# Side-chain substitutions in an antibody Fv against an anti-sigma factor antagonist

The target was an anti-sigma factor antagonist from Pseudomonadota.

Target sequence: MKHETKIDGTTVIVTFSGEIDLEHSPKAREVLLDGLDKGRSMIVDMSGVNVIDSSGVASLLEAFQLARNKGMDFYIAAITDPVFRVFKLARLETVFDIVDSVADGMDKV

Starting Fv, numbered sequentially along each chain: VH: QVQLVQSGAEVKKPGESLKISCKGSGYNFASYNIGWVRQKPGKGLEWVGIIFILVGFTRYSPSFQGLVTFSADKSSSTAYLQWSSLQASDTAIYYCARLGDGDRSDVLEVWGQGTTVTVSS VL: QSVLTQPPSASGTPGQRVTISCSGGSSKLAGKKVNWYQQLPATAPKLLIYNNNQRPSGVSDRFSGSKSGTSASLAISGLQSVDEADYFCAAGDKQIDPVLFGGGTKLTVL

Structure prediction before any mutation:
Amino acid sequence: MKHETKIDGTTVIVTFSGEIDLEHSPKAREVLLDGLDKGRSMIVDMSGVNVIDSSGVASLLEAFQLARNKGMDFYIAAITDPVFRVFKLARLETVFDIVDSVADGMDKV
Amino acid sequence: QVQLVQSGAEVKKPGESLKISCKGSGYNFASYNIGWVRQKPGKGLEWVGIIFILVGFTRYSPSFQGLVTFSADKSSSTAYLQWSSLQASDTAIYYCARLGDGDRSDVLEVWGQGTTVTVSS
Amino acid sequence: QSVLTQPPSASGTPGQRVTISCSGGSSKLAGKKVNWYQQLPATAPKLLIYNNNQRPSGVSDRFSGSKSGTSASLAISGLQSVDEADYFCAAGDKQIDPVLFGGGTKLTVL
């Protein structure tokens, strides 16, 4: 799994690529939680993520929950079909705010 | 038909542990989430929290954080609520309820019959 | 303490129309969907109205819901003795957020 954090104004853009699974979810969690301290909103770019499991989903949910507790906007951007199928099975498409692109997310923050 | 059937009434003493169950049937259990609601004698409904069944993620109302634990067994289609150390103030009826999806995602669509928990010295 | 405000009681005679209010003050209901639950004596609550004004299958059309800005209302027309119950409003958004309940209204049919 690769990750990158970028700050655009008050918005933190976290980009992941590869797999967010049991092996990599601790690092994904760390990156997300650290990012929440660096801005007033977060966009998680998932365009490069082709595999996610329950541990990866748990990391995203924890970050989302903390963002809401802080009053921060939190968007999942550019989700891939395999990841979206996992989200649908867990009903997470009704929980997360999902946008087509980082640009669309930036328009909303 | 979609049903949630809860375990029977419990009489306990302060300090004892307890685990109560909520068995779902008539639907794909892992595809929907379970909320827990408390009702103290003569009082209204209080949100305890939610378990996301497929992924095992839990979220508790602040007043219940650290006091209860949710779990689920997907193979038996059963969700659980447990206490490690009951207090008299835990005396109440506890309901499980299935949340909906889509435009009904905030709706407690189906309720269990409730489990009465009595904690007394 | 309940987050949403309901009158603690309401009453009517058979055949009348009764309304039960639900208020979140200035902000608690804004942008949220309101659901209503009926709790008959010594039974579990059950869904009565969802998404402000929608009836699930099997609920009589004597029950209707509405929402206007910061308040919501449940109306029961053609009141019957079997309508004697507690009625709770609730509001939610994302599943990860707590469900906000009203304190409940005990409806008595005289």

All structures and outcomes were computed predictions, with nothing measured in the laboratory.

## 1. Heavy Thr58 and light Asp97

The first mutant changed heavy threonine 58 to lysine and light aspartate 97 to glutamate. Thr58, in CDR-H2, had no steady target contact, while Asp97, in CDR-L3, formed a salt bridge with target Arg68. The predicted interface was more stable, and both substitutions were carried forward.

The longer Glu97 kept the bridge, Lys58 made no steady contact, and light Lys94 lost a hydrogen bond to the backbone of target Val95. These contacts did not explain the gain, and neither substitution could be credited alone.

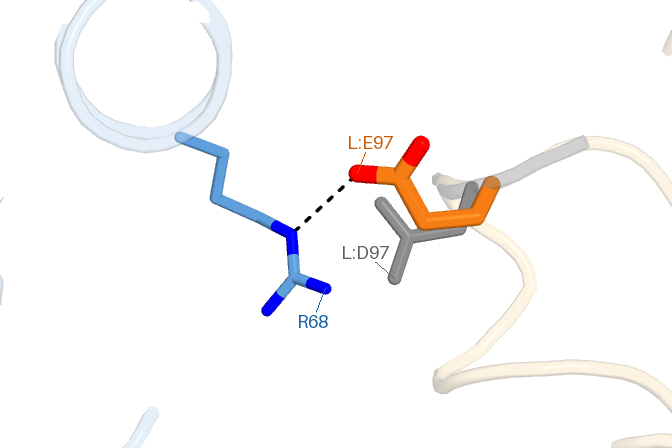
Light aspartate 97 to glutamate beside target Arg68, with the old side chain gray, the new one orange and target residues blue. Here and below, any dashes link polar atoms that lie close in one sampled model; a bond that most other predictions lack is treated as absent in the text.

## 2. Heavy Asp106

Heavy aspartate 106, a CDR-H3 residue without steady target contact, was changed to glycine. The predicted effect on binding was strongly unfavorable. The complex could no longer be modelled reliably, perhaps because glycine loosened a loop that aspartate had supported.

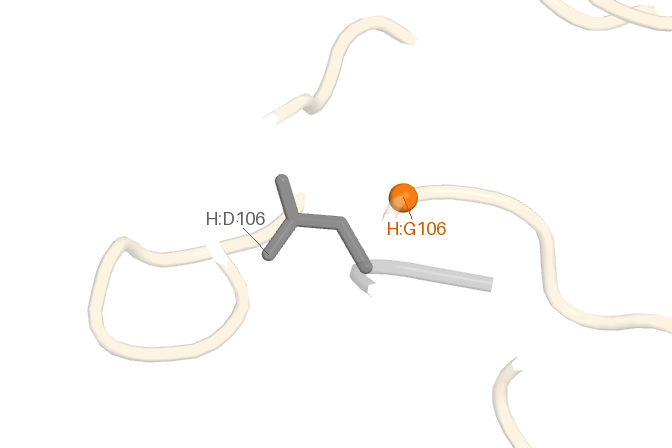
Heavy aspartate 106 to glycine, with no target residue near enough to draw.

## 3. Light Gly92

Light glycine 92, in CDR-L3 and likewise without steady contact, became serine. The target was predicted to find this mutant a looser partner. Ser92 gained no contact, and neighboring light Asp93 lost its salt bridge with target Arg68, suggesting that the added side chain disturbed the loop.

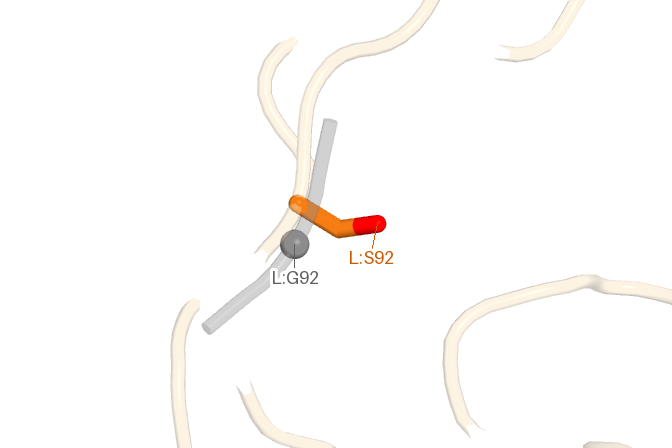
Light glycine 92 to serine, with no target residue within drawing range.

## 4. Heavy Tyr32

Heavy tyrosine 32, which lay against target Arg91 from CDR-H1, was changed to aspartate. Computed binding was about equivalent to that of the best design so far, which was retained.

Asp32 formed a salt bridge with Arg91, and heavy Ser31 gained a hydrogen bond to the backbone of target Leu89. Lost aromatic packing and a new approach of positively charged heavy Arg98 to Arg91 may have offset these gains.

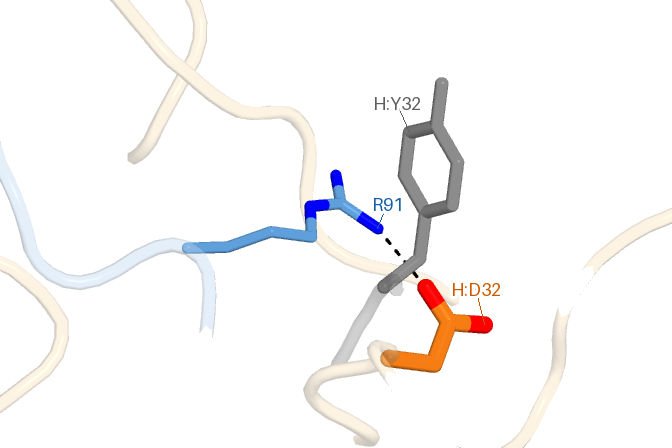
Heavy tyrosine 32 to aspartate beside target Arg91.

## 5. Heavy Tyr32 and Asp101

This mutant combined heavy tyrosine 32 to glycine with heavy aspartate 101 to glutamate. Both original residues touched target Arg91, with Asp101 of CDR-H3 also forming a salt bridge. The modelled interface was about as stable as before, and the pair was not adopted.

Gly32 lost contact, Glu101 preserved both packing and bridge, and heavy Ser31 again bonded to the target's Leu89 backbone. The ring at position 32 thus seemed dispensable.

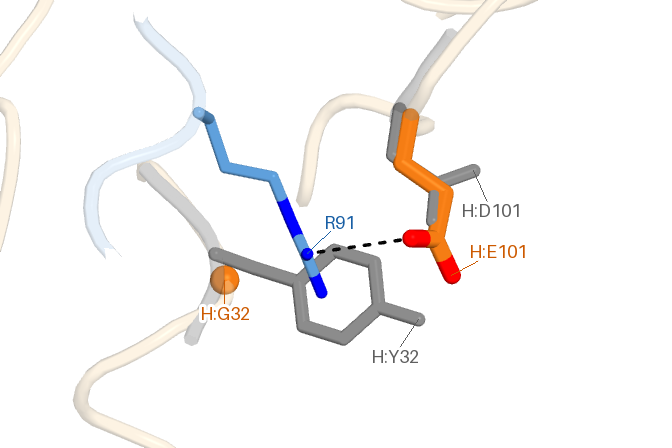
Heavy aspartate 101 to glutamate and tyrosine 32 to glycine around target Arg91.

## 6. Heavy Phe52

Heavy phenylalanine 52, which rested against target Leu92 from CDR-H2, became tyrosine. The substitution was predicted to be highly unfavorable for binding, and no dependable pose emerged. The added hydroxyl was probably difficult to accommodate among hydrophobic side chains.

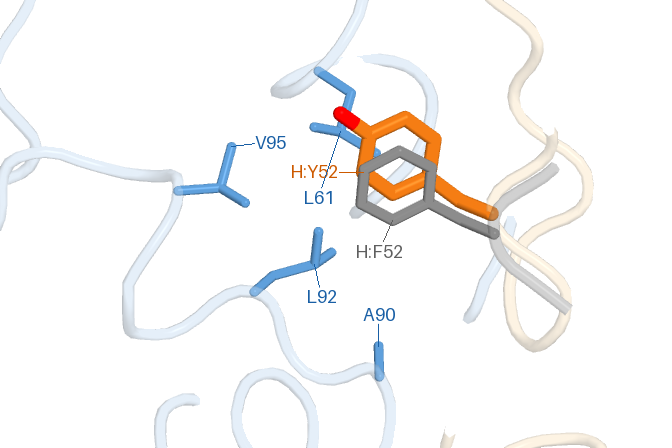
Heavy phenylalanine 52 to tyrosine among target Leu61, Ala90, Leu92 and Val95.

## 7. Heavy Phe57 and light Glu97

Heavy phenylalanine 57 to tryptophan was paired with light glutamate 97 to leucine. Phe57 contacted the target helix at Leu61, Glu62 and Gln65, and Glu97 bridged to target Arg68. The mutant was expected to be a much looser partner, and its placement was uncertain. Either the larger ring or the lost charge could have been responsible.

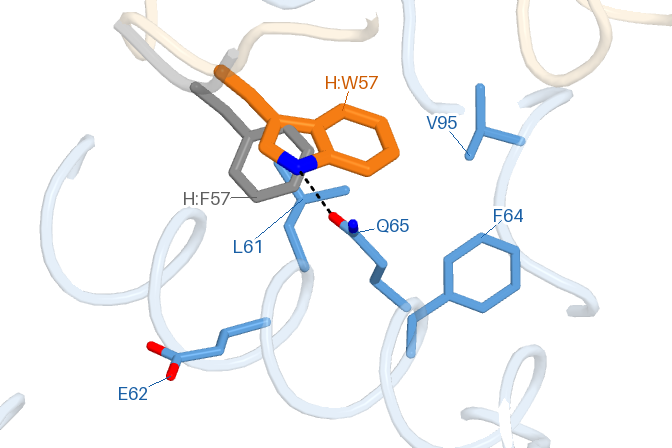
Heavy phenylalanine 57 to tryptophan near target Leu61, Glu62 and Gln65.

## 8. Light Lys94

Light lysine 94, which formed a salt bridge with Asp97 on a target strand, was changed to tyrosine. Predicted binding was far looser than for the best design so far. No trustworthy pose was obtained, plausibly because a neutral ring could not replace the charge pair.

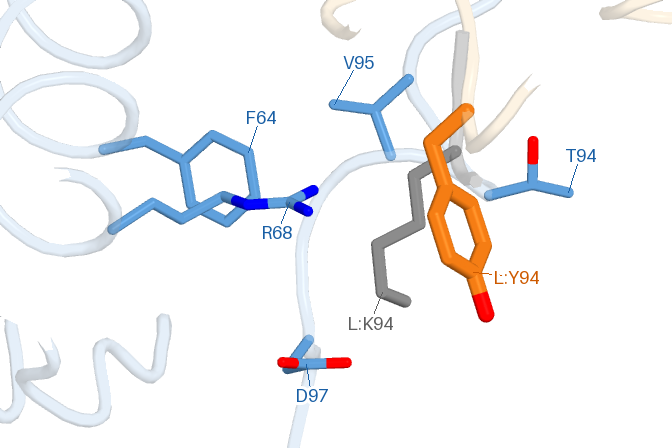
Light lysine 94 to tyrosine near target Phe64, Arg68 and Asp97.

## 9. Light Ile96

Light isoleucine 96, in contact with target Phe64, was changed to tyrosine. The computed interface was much less stable, with no well-supported binding arrangement. A long ring with a polar tip may have fitted poorly where the compact isoleucine had sat.

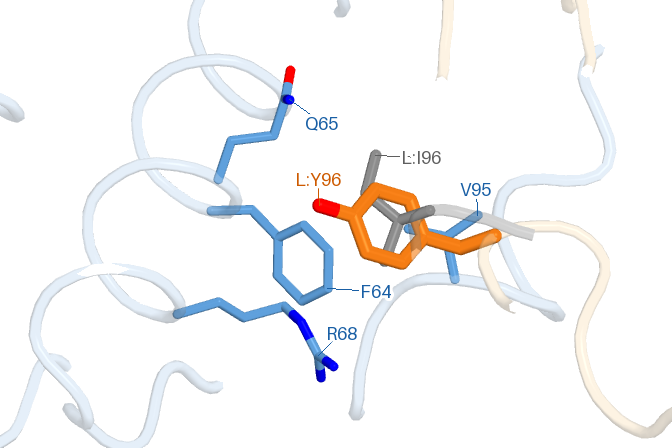
Light isoleucine 96 to tyrosine beside target Phe64, Gln65, Arg68 and Val95.

## 10. Heavy Phe57 and light Ile96

Light isoleucine 96 to tyrosine was next combined with heavy phenylalanine 57 to arginine. Ile96 touched target Phe64, and Phe57 touched target Leu61, Glu62 and Gln65. The predicted effect was strongly unfavorable, and the pose was unresolved. Since Tyr96 alone had done the same, little could be concluded about Arg57.

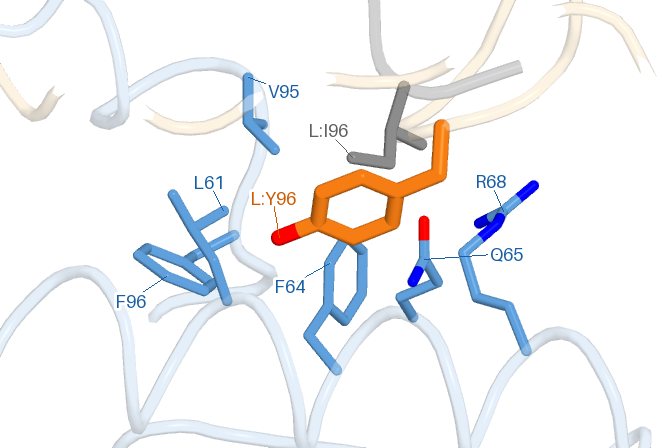
Light isoleucine 96 to tyrosine, overlaid on the earlier design's pose, near target Phe64, Gln65 and Val95.

## 11. Heavy Arg59 and light Lys94

This mutant changed heavy arginine 59 to lysine and light lysine 94 to arginine. Arg59, in CDR-H2, touched and hydrogen-bonded to target Gln65, while Lys94 paired with target Asp97. As a partner for the target it was predicted to be essentially unchanged, and it was set aside.

Lys59 kept the packing but lost the hydrogen bond. Arg94 retained the salt bridge, touched target Val95 and bonded to its backbone, but approached the like-charged target Arg68. Gains and losses may have cancelled.

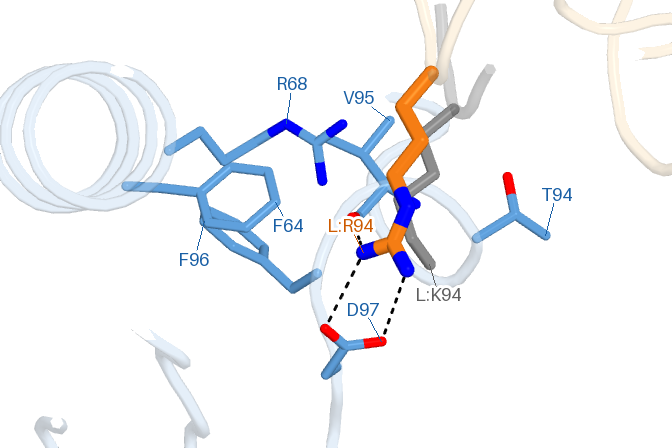
Light lysine 94 to arginine near target Arg68, Val95 and Asp97.

## 12. Heavy Asp101 and Gly102

Heavy aspartate 101 to serine accompanied heavy glycine 102 to leucine. Asp101 lay against target Arg91 in a salt bridge, whereas Gly102 only grazed target Thr94. Modelled binding was far looser than for the best design so far, and no credible pose remained. Removing the acid and crowding the loop were both possible causes.

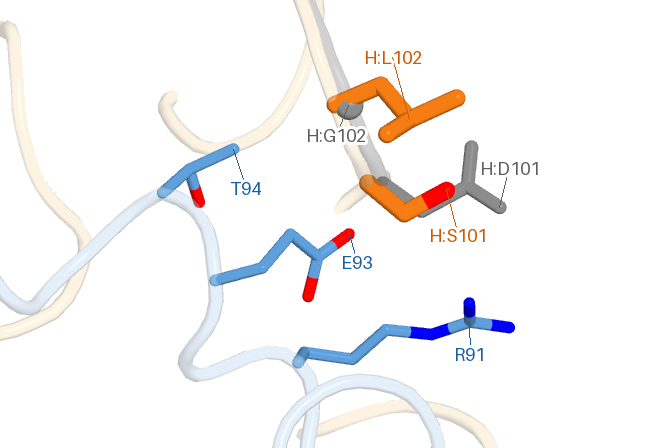
Heavy glycine 102 to leucine and aspartate 101 to serine, overlaid on the earlier design's pose, near target Arg91, Glu93 and Thr94.

## 13. Heavy Phe52

Heavy phenylalanine 52, the contact for target Leu92, was changed to leucine. The predicted interface was less stable.

Leu52 touched target Leu61 instead. Heavy Ser105 and light Ile96 gained contacts with target Thr94 and Val95, respectively, but three interactions disappeared: heavy Tyr32 with target Arg91, the heavy Arg59 hydrogen bond and the light Asp93 salt bridge. Together with the tyrosine result, this suggested that the site preferred a wholly nonpolar ring.

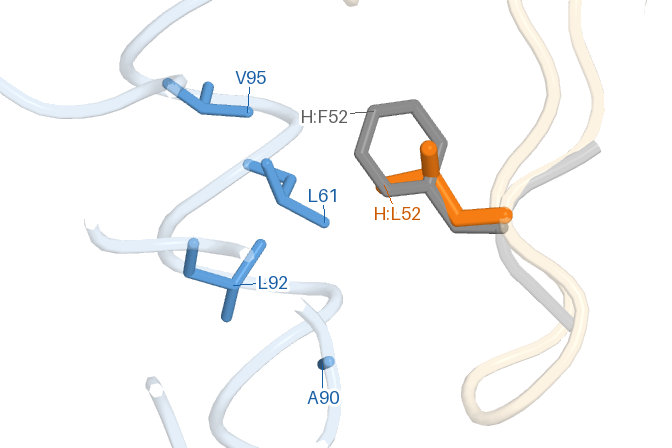
Heavy phenylalanine 52 to leucine among target Leu61, Ala90, Leu92 and Val95.

## 14. Heavy Arg59 and Gly102

Heavy arginine 59 to glutamine was combined with heavy glycine 102 to aspartate. Arg59 touched and hydrogen-bonded to target Gln65, and Gly102 brushed target Thr94. The computed effect on binding was unfavorable.

Gln59 kept the hydrogen bond, but Asp102 lay near the similarly charged target Glu93. Light Ile96 gained contact with target Val95, while heavy Tyr32 lost target Arg91 and light Asp93 lost its bridge. Repulsion was a plausible cause, although the substitutions were not separated.

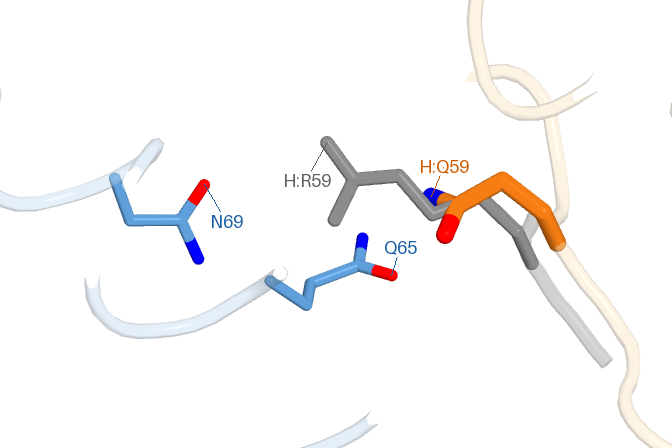
Heavy arginine 59 to glutamine beside target Gln65 and Asn69.

## 15. Heavy Arg59

Heavy arginine 59, with its packing and hydrogen bond to target Gln65, was changed to serine. The target was predicted to find this mutant a much tighter partner, and it became the best design so far.

Ser59 still hydrogen-bonded to Gln65, and light Ile96 gained a backbone hydrogen bond with the same residue. A short polar side chain may have let CDR-L3 settle against the helix in a way that the longer arginine, lysine and glutamine did not.

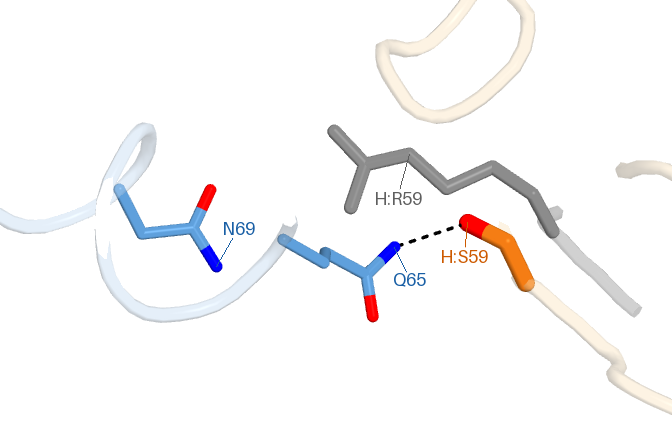
Heavy arginine 59 to serine beside target Gln65 and Asn69.

## 16. Light Ile96

Light isoleucine 96 was changed to leucine. It now touched target Phe64, Gln65 and Arg68, with a backbone hydrogen bond to Gln65. Compared with the best design so far, the mutant showed far looser predicted binding.

Leu96 touched Phe64 and target Val95, and the backbone bond shifted to Arg68. Light Asp93 lost its bridge and light Lys94 its contact with Phe64. Heavy Phe52 exchanged target Leu61 for Val95, and heavy Phe57 gained target Ala58. As tyrosine had also fared poorly, isoleucine's particular branching probably mattered.

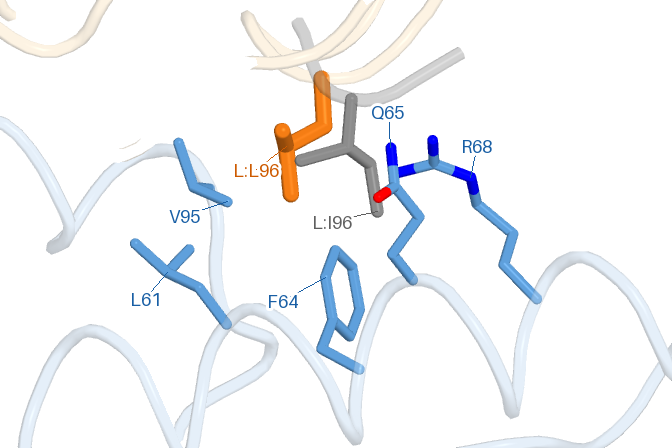
Light isoleucine 96 to leucine near target Phe64, Gln65, Arg68 and Val95.

## The final design and the target's preferences

Mutant 15 was the best overall, carrying heavy Lys58, heavy Ser59 and light Glu97. Its predicted binding was far better than that of the starting Fv, although the interface was modelled with only moderate confidence.

Final sequence: VH: QVQLVQSGAEVKKPGESLKISCKGSGYNFASYNIGWVRQKPGKGLEWVGIIFILVGFKSYSPSFQGLVTFSADKSSSTAYLQWSSLQASDTAIYYCARLGDGDRSDVLEVWGQGTTVTVSS VL: QSVLTQPPSASGTPGQRVTISCSGGSSKLAGKKVNWYQQLPATAPKLLIYNNNQRPSGVSDRFSGSKSGTSASLAISGLQSVDEADYFCAAGDKQIEPVLFGGGTKLTVL

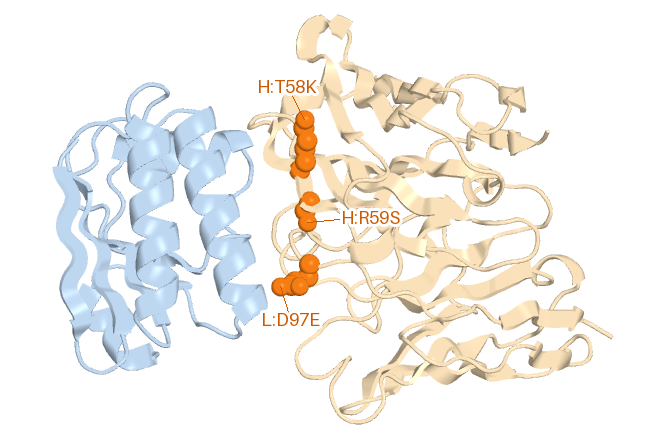
The final complex, with the target pale blue, the binder pale orange and the side chains that differ from the start as orange spheres.

The predictions favored a hydrophobic center, with phenylalanine at heavy 52 against target Leu61 and Leu92, and isoleucine at light 96 against target Phe64. Heavy Phe57, changed only in pairs, also covered Leu61, while the untested heavy Leu54 and Val55 met target Leu89 and Val57. Beside target Gln65, the small hydrogen-bonding serine was preferred at heavy 59.

Around this center they favored complementary charges: acids at light 93 and 97 for target Arg68, an acid at heavy 101 for target Arg91, and lysine or perhaps arginine at light 94 for target Asp97. Heavy 32 was tolerant. They argued against tyrosine or leucine at heavy 52 and light 96, against removing these charges, and against replacing light Gly92 with serine or heavy Asp106 with glycine. More tentatively, they disfavored bulk or negative charge at heavy 102, near target Glu93.